# A nanobody against a Chryseobacterium tetratricopeptide repeat protein

The starting design was a nanobody that lay across helices and loops of a tetratricopeptide repeat protein from Chryseobacterium, using its framework as well as its binding loops (CDRs).

Target sequence: MNNITKRLENIKKLQAKRWENEEENWDEISELLINELDEILLIESENTVALINLGAIYSDLGENEKAMYCLKQALNLGSEDKNLYINLAIVMVGLGMHAEEYHEYLEIAEDKEEDPLTFKAYFDPQSH

Starting design: QWQLVESGGGLVQAGGSLRLSCTASGFTFSNAVMGWYRQTAGNEREWVAFIIGEDFTEYADSVKGRFTISRDNAKNTVYLQMNSLKPEDTAVYYCAAASSDRDRLGHWGQGTPVTVSS

Here is the predicted structure of the unmutated complex.
């Protein structure tokens, strides 16, 4: 059993809880997720699942430059995860980039599979 | 400031269809990622579908083949066509957006409730 894999599984479960009705913990859970992902990257600096998920969290927080950095690292390391390309496109939209700059990534994404441990950058469920 | 207004929900029998609408204002709609989430009786809010750019669409496995997302940029509106509805689709449906005009933490609408009776 890989300790890093178990930690990534727990991170994905905690990410899902962030989107439940208990929004008052949203910021606290987001910080916990970042800390857990940073710890994984201290152990395995080239873990593309951790980079993709950290990028998604930064995107969710509106930290688009940090998100782009994380996702570009995963891209340069050769990840072929569908969520990498979807998250890149989402972050590029958030940075105000035009479709001709991100459409290539969306085309690549159509041919790819999702890693079971990665998640998409998200449209935040705001309080009503 | 931007707004998203959902509409089109209601009560429908299993096997039926509904079309949800979400009209956006206050941001550049054509550059936005638009999507739908739903919150079921179990309180889990789940991603349903999204559209990026003109025609890149993705769907949750539970709705693939039954739901279709589309957008009309002239009307600043995104649609969710829901066919072959099941009781498990019963939820409040929320429109969501990501846009460069504001942080990704967009403002949710009030949602539009959908009830599918058996």
């Amino acid at each position: 059993m890989n300790n890093i894999t178990k930690r990534l599984e727990n991170i994905k479960k905690l990410q899902a809880k962030r989107w439940e009705n208990e929004e008052e913990n949203w910021d606290e859970i987001s910080e916990l997720l970042i800390n857990e992902l940073d710890e994984i990257l201290l152990i395995e600096s080239e873990n593309t699942v951790a980079l993709i998920n950290l990028g998604a969290i930064y995107s969710d927080l509106g930290e688009n430059e940090k998100a782009m950095y994380c996702l570009k690292q995963a891209l340069n390391l050769g990840s072929e995860d569908k969520n990498l390309y979807i998250n890149l496109a989402i972050v590029m939209v958030g940075l105000g980039m035009h479709a001709e700059e991100y459409h290539e990534y969306l085309e690549i994404a159509e041919d790819k599979e999702e890693d079971p441990l990665t998640f998409k950058a998200y449209f935040d469920p705001q309080s009503h | 400031q931007w707004q998203l207004v959902e509409s089109g929900g209601g009560l429908v029998q299993a096997g039926g269809s509904l079309r949800l609408s979400c009209t956006a204002s206050g941001f550049t709609f054509s550059n936005a990622v638009m999507g739908w989430y739903r919150q079921t009786a179990g309180n889990e809010r789940e991603w349903v579908a999204f559209i990026i750019g003109e025609d890149f669409t993705e769907y949750a496995d539970s709705v693939k083949g039954r739901f279709t997302i589309s957008r009309d940029n002239a009307k600043n509106t995104v649609y969710l066509q829901m066919n072959s509805l099941k009781p498990e689709d019963t939820a409040v449906y929320y429109c969501a957006a990501a846009s460069s005009d504001r942080d990704r933490l967009g403002h949710w609408g009030q949602g539009t409730p959908v009830t599918v009776s058996s």

All structures and all effects of edits were computed, not measured. Numbering runs sequentially along each chain, without an antibody scheme.

In the binder's CDR2, F50, I52 and F56 covered a hydrophobic helical patch that included target I86, Y102 and L106, while binder E58 formed a salt bridge with target K82. Binder V33, F50, A96 and A98 gathered around target F123, in a loop also held by framework residues Y37, W47 and W108.

## CDR3 beside target I90 and F123

The A98K design was predicted to bind the target better. In CDR3, alanine had rested against target F123. The longer lysine lay along target I90 and hydrogen-bonded to target S59 and N64, probably suiting the site because it carries a polar tip on a hydrocarbon stem. This became the working design.

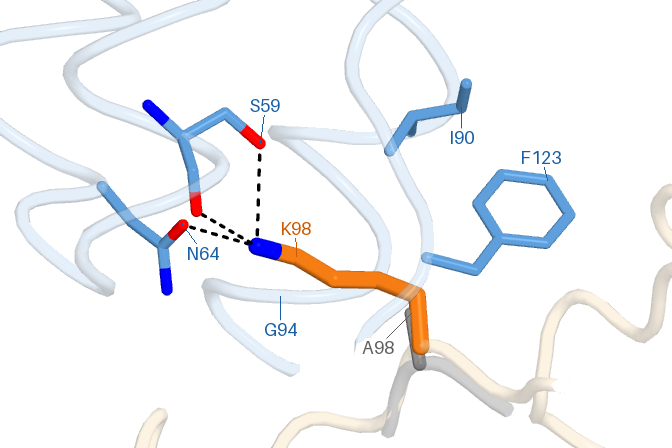
A98K near target S59, N64, I90 and F123, with the old side chain gray, the new one orange and target residues blue. Throughout, dashed lines are the polar contacts of just the one model drawn; the text follows the consensus of the predictions, so the two can differ.

For N31E/K98L, the predicted consequence for complex formation was a gain. Leucine gave up the lysine's hydrogen bonds and settled against target I90 and F123, while position 31 in CDR1 still only grazed target V93 and H98. The pose shifted, bringing binder F50 and I52 onto target I90. Closer hydrophobic packing may have helped, but neither edit could be credited alone. Both were carried forward.

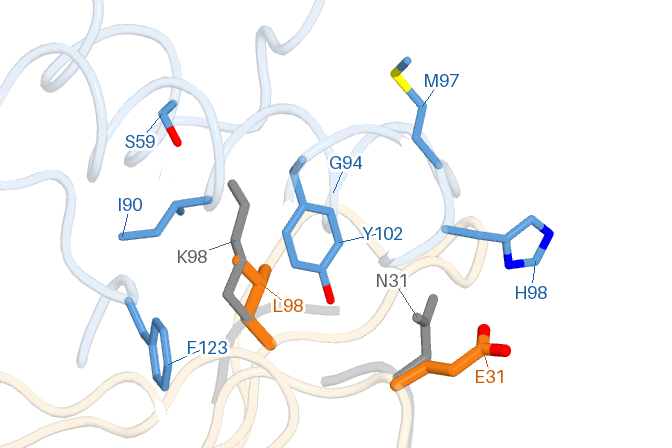
N31E/K98L with target S59, I90, H98 and F123.

## The helical patch and the CDR3 rim

With I52E, the modelled complex seemed far more loosely bound. The CDR2 isoleucine had nestled among target I90, Y102 and L106, and the variant could not be placed reliably. Burying a carboxylate among these hydrophobic side chains would presumably strip away its water with little in return.

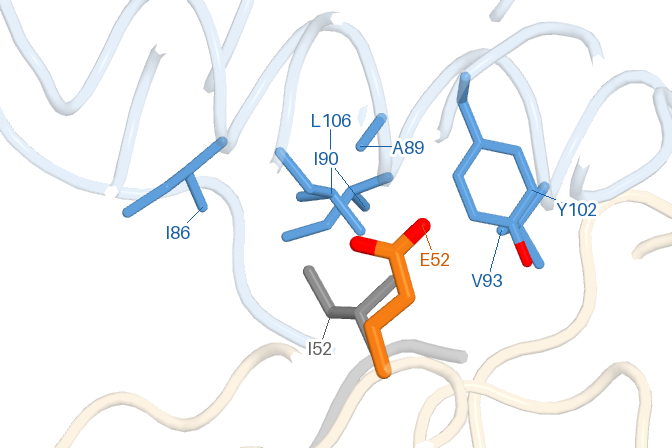
I52E laid onto the earlier design's pose, with target I90, Y102 and L106.

The F56D/S99Y/S100D design was predicted to bind far worse. Binder F56 had covered target I86, L106, A109 and E110, whereas the CDR3 serines only brushed the surface around target V93 and G94. No dependable pose emerged. Replacing a ring with an acid near target E110 was a plausible cause, though not an isolated one.

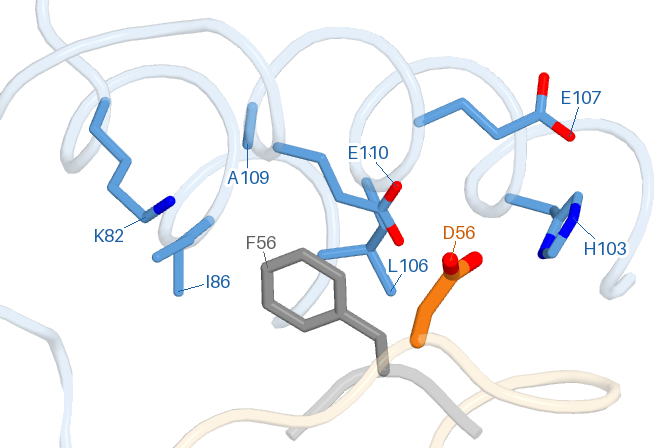
F56D with target I86, L106, A109 and E110.

L98K/D101E brought a loss in predicted binding. Lysine recovered its hydrogen bonds to target S59 and N64 and kept the leucine's contacts with target I90 and F123. Binder position 101, also in CDR3, made no lasting contact with either side chain. The contacts did not explain the loss, and the working design kept leucine.

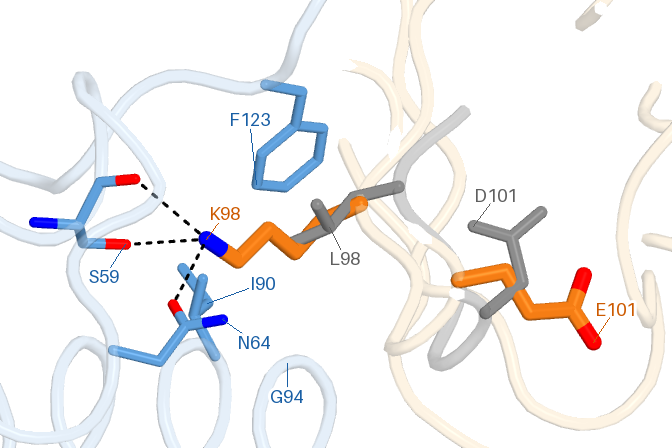
L98K/D101E with target S59, N64, I90 and F123.

With F56P/L105P/H107A, the computed complex appeared much looser, and its geometry was uncertain. In CDR3, L105 had only skimmed target D124, and H107 had lacked a stable partner. Removal of the binder's F56 ring may have mattered, as may the constraints that prolines place on a loop's backbone.

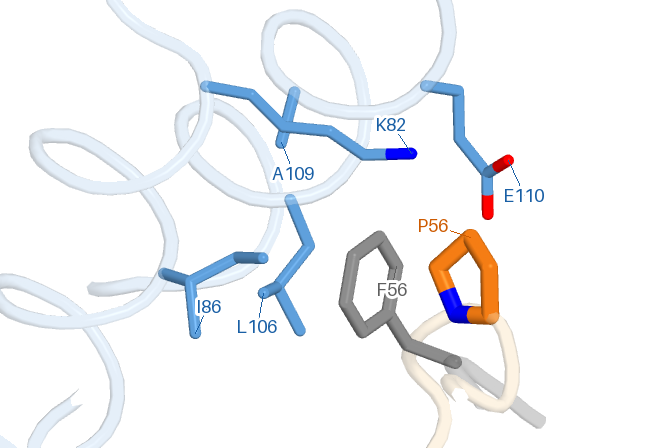
F56P laid onto the earlier design's pose, with target I86, L106 and E110.

The F50E/F56Q/S100D design was expected to bind far worse. It yielded no trustworthy pose. Binder F50 had leaned on target I86, I90 and K120, so both CDR2 rings over target I86 had given way to polar groups. That probably undermined the patch, although the acid at the CDR3 rim could have contributed.

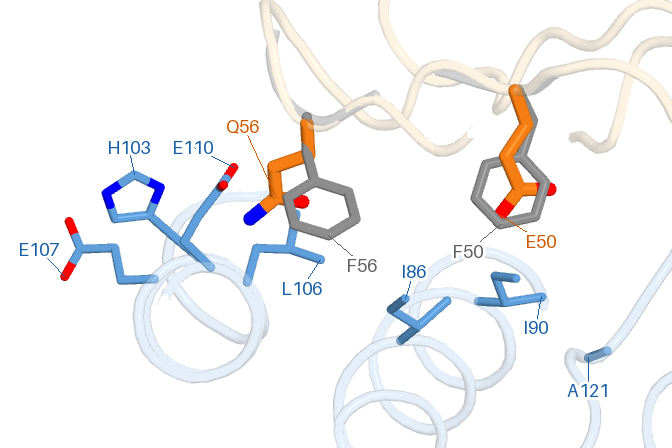
F50E/F56Q laid onto the earlier design's pose, with target I86, I90 and L106.

F50Y/S100F made essentially no difference to predicted complex formation. Tyrosine held target I86 and I90 but lost target K120, suggesting that another aromatic ring could do most of the same work. Phenylalanine at binder position 100 reached target L95 and G96. With no net benefit, the pair was not retained.

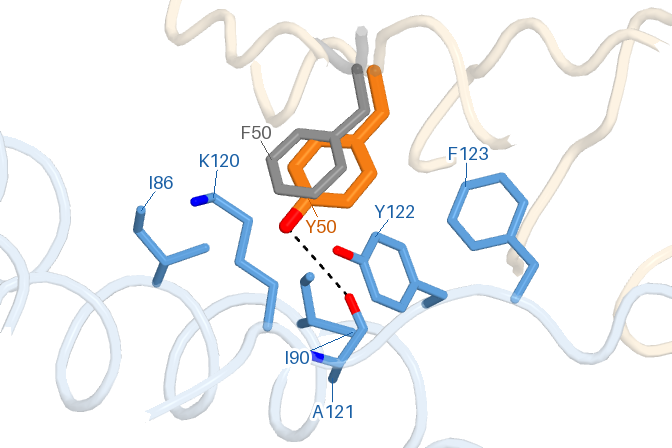
F50Y with target I86, I90, K120 and F123.

## Around the loop bearing target F123 and D124

With G35D/S99F/S100T, the modelled association seemed far weaker. Binder G35, in CDR1, had sat just within reach of target F123, where an aspartate might introduce both crowding and buried charge. Without a reliable pose, its effect could not be separated from those of the CDR3 edits near target V93 and G94.

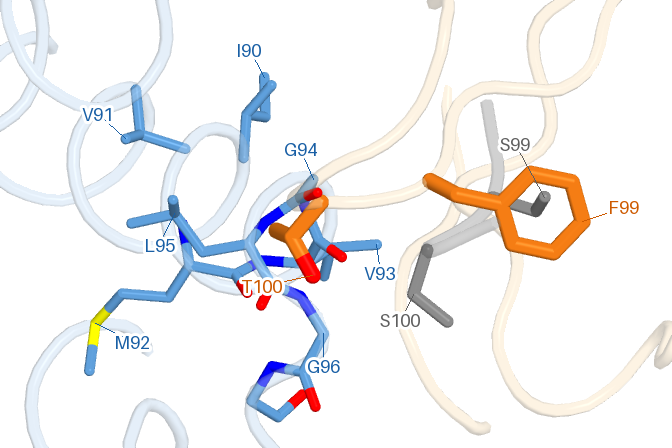
S99F/S100T laid onto the earlier design's pose, with target V93, G94 and G96.

The L98K/R102L/L105G design was predicted to bind better. Lysine again bonded to target S59 and N64 while touching target I90 and F123. Binder position 102 still had no steady contact, and position 105 exchanged a glancing contact with target D124 for one with target F123.

Elsewhere, binder R104 gained salt bridges to target D27 and D124, and binder I52 reached target A89. Glycine may have let CDR3 rearrange to present the arginine. Since L98K had also appeared in a losing combination, its value may have depended on the surrounding loop. All three edits entered the working design.

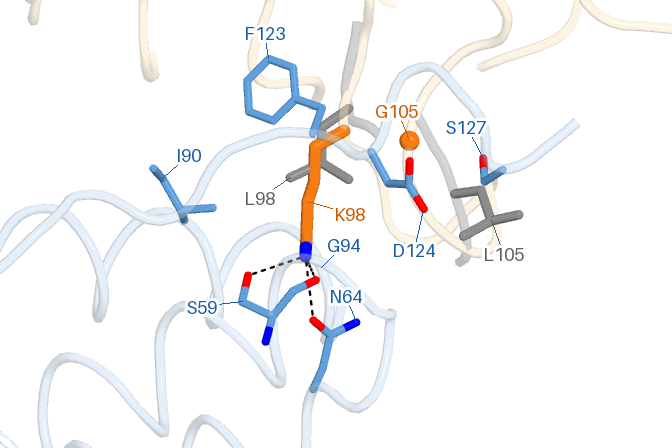
L98K/L105G with target S59, N64, F123 and D124.

## CDR1 and CDR2 near target Y102, and CDR3 at target D124

For I52Y/S100Q, the computed consequence was a large loss. Tyrosine kept target Y102 and L106 but surrendered target A89 and I90, while glutamine met target L95 and G96. The binder shifted, separating its F50 from target I86 and breaking the backbone hydrogen bond between its R45 and target W19. The ring may have been too bulky for the isoleucine's niche.

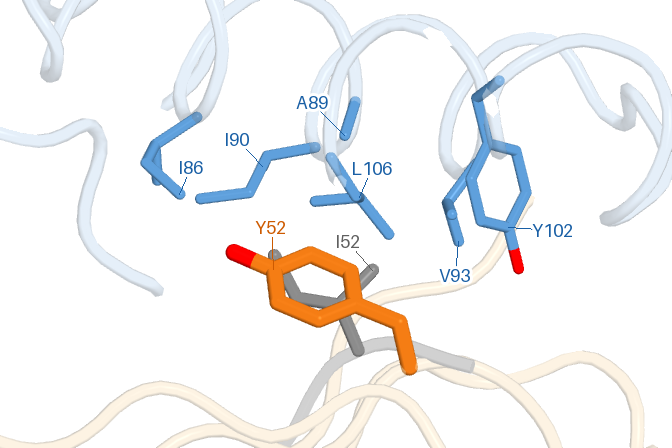
I52Y with target A89, I90, Y102 and L106.

With E31I/G53V, the predicted complex looked far less tightly bound. In the working design, E31 hydrogen-bonded to target H98, which isoleucine could not do. Valine pressed on target Y102, which glycine had scarcely reached, and binder I52 lost target A89 and Y102. The missing bond, crowding in CDR2, or both could have been responsible.

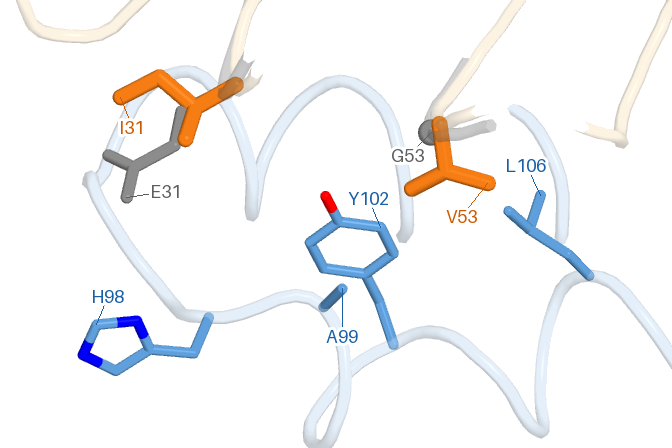
E31I/G53V with target H98, Y102 and L106.

The E31F/I52L/R104Y design was expected to bind worse. Phenylalanine replaced the hydrogen bond to target H98 with packing, and leucine missed target Y102. Binder R104 had provided salt bridges to target D27 and D124, a backbone hydrogen bond to the latter, and contact with target L61. The uncharged tyrosine made only marginal contacts, a likely part of the loss.

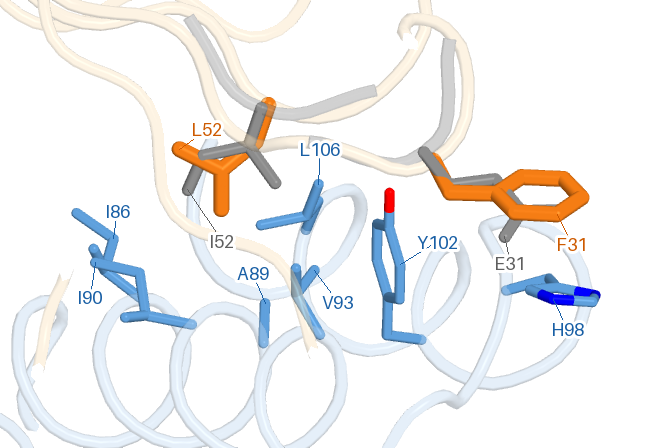
E31F/I52L with target A89, I90, H98, Y102 and L106.

V33W/R104Y/G105S caused a large loss in modelled complex formation. In CDR1, valine had touched target V93 and F123; tryptophan also spread over target A89, I90, Y102 and L106. The pose moved, however, and binder E31 and R45 lost their hydrogen bonds. Tyrosine kept none of the arginine's interactions, and serine merely grazed target P125 and Q126. Broader packing apparently could not repay these losses.

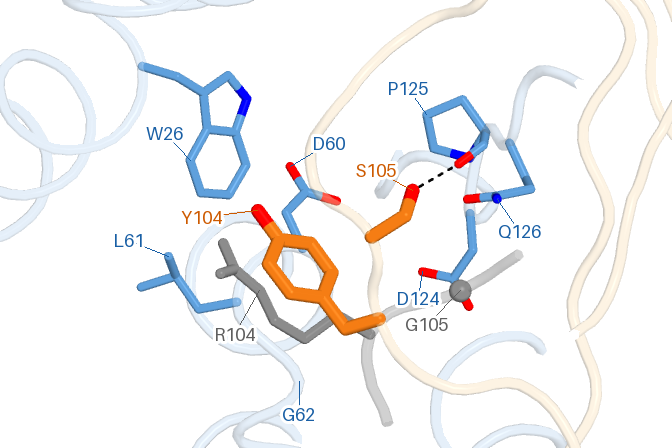
R104Y/G105S with target L61, D124, P125 and Q126.

## CDR2 beside target K82 and K120

With E58R, the computed complex seemed much more loosely bound. Glutamate had bridged target K82 and K120, despite lying near target E114. Arginine found a salt bridge to target E110, but abandoned both lysine pairings and put positive charge close to target K82. This single edit suggested that the site favored an acid.

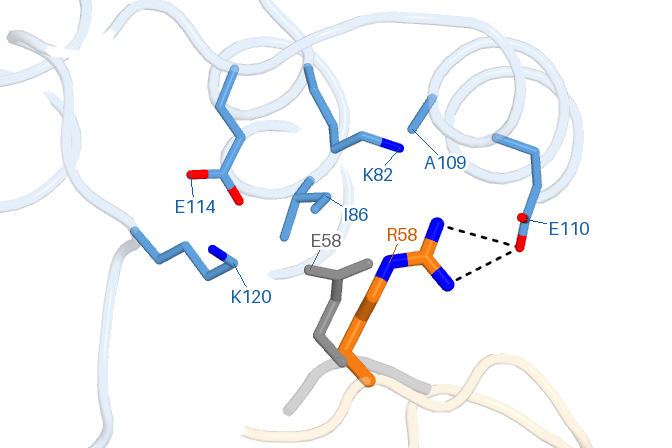
E58R with target K82, E110, E114 and K120.

The F50R/I52L/F56Y design was predicted to bind worse. Arginine hydrogen-bonded to the backbone of target A121, but forfeited target I86, I90 and F123 and approached the like charge of target K120. Leucine lost target A89 and Y102, tyrosine lost target A109, and binder E58 no longer bridged to target K82. Thinner packing and repulsion probably both contributed.

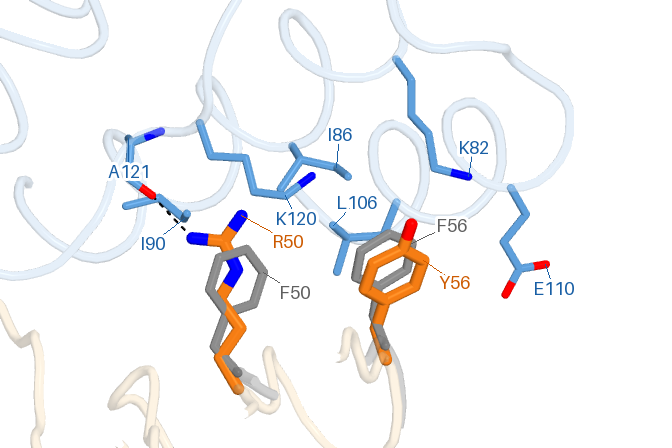
F50R/F56Y with target K82, I86, L106, K120 and A121.

## The interface as a whole

The best design overall carried N31E/A98K/R102L/L105G relative to the start. It was predicted to bind far better than the starting design, with a confidently modelled interface.

Final design: QWQLVESGGGLVQAGGSLRLSCTASGFTFSEAVMGWYRQTAGNEREWVAFIIGEDFTEYADSVKGRFTISRDNAKNTVYLQMNSLKPEDTAVYYCAAKSSDLDRGGHWGQGTPVTVSS

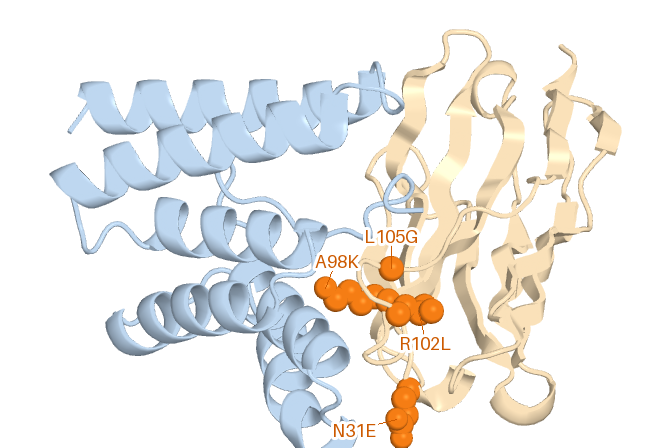
The whole final complex, with the target pale blue, the binder pale orange and side chains that differ from the start as orange spheres.

The predictions favored a closely fitted hydrophobic center: an aromatic ring at binder position 50, isoleucine at 52 and phenylalanine at 56, together covering target I86, I90, Y102 and L106. Small binder residues V33 and A96 met target F123, with framework Y37, R45 and W47 holding target W19 and the F123 loop. Binder position 98 suited a side chain long enough to reach target I90, either leucine or lysine depending on its neighbors.

Around that center, they favored complementary polar groups: binder E58 between target K82 and K120, binder R104 between target D27 and D124, and binder E31 beside target H98. They argued most directly against an acid at binder position 52 and arginine at 58. Combined edits also warned against removing the rings at 50 and 56, replacing R104, or adding bulk at 33, 35, 52 and 53.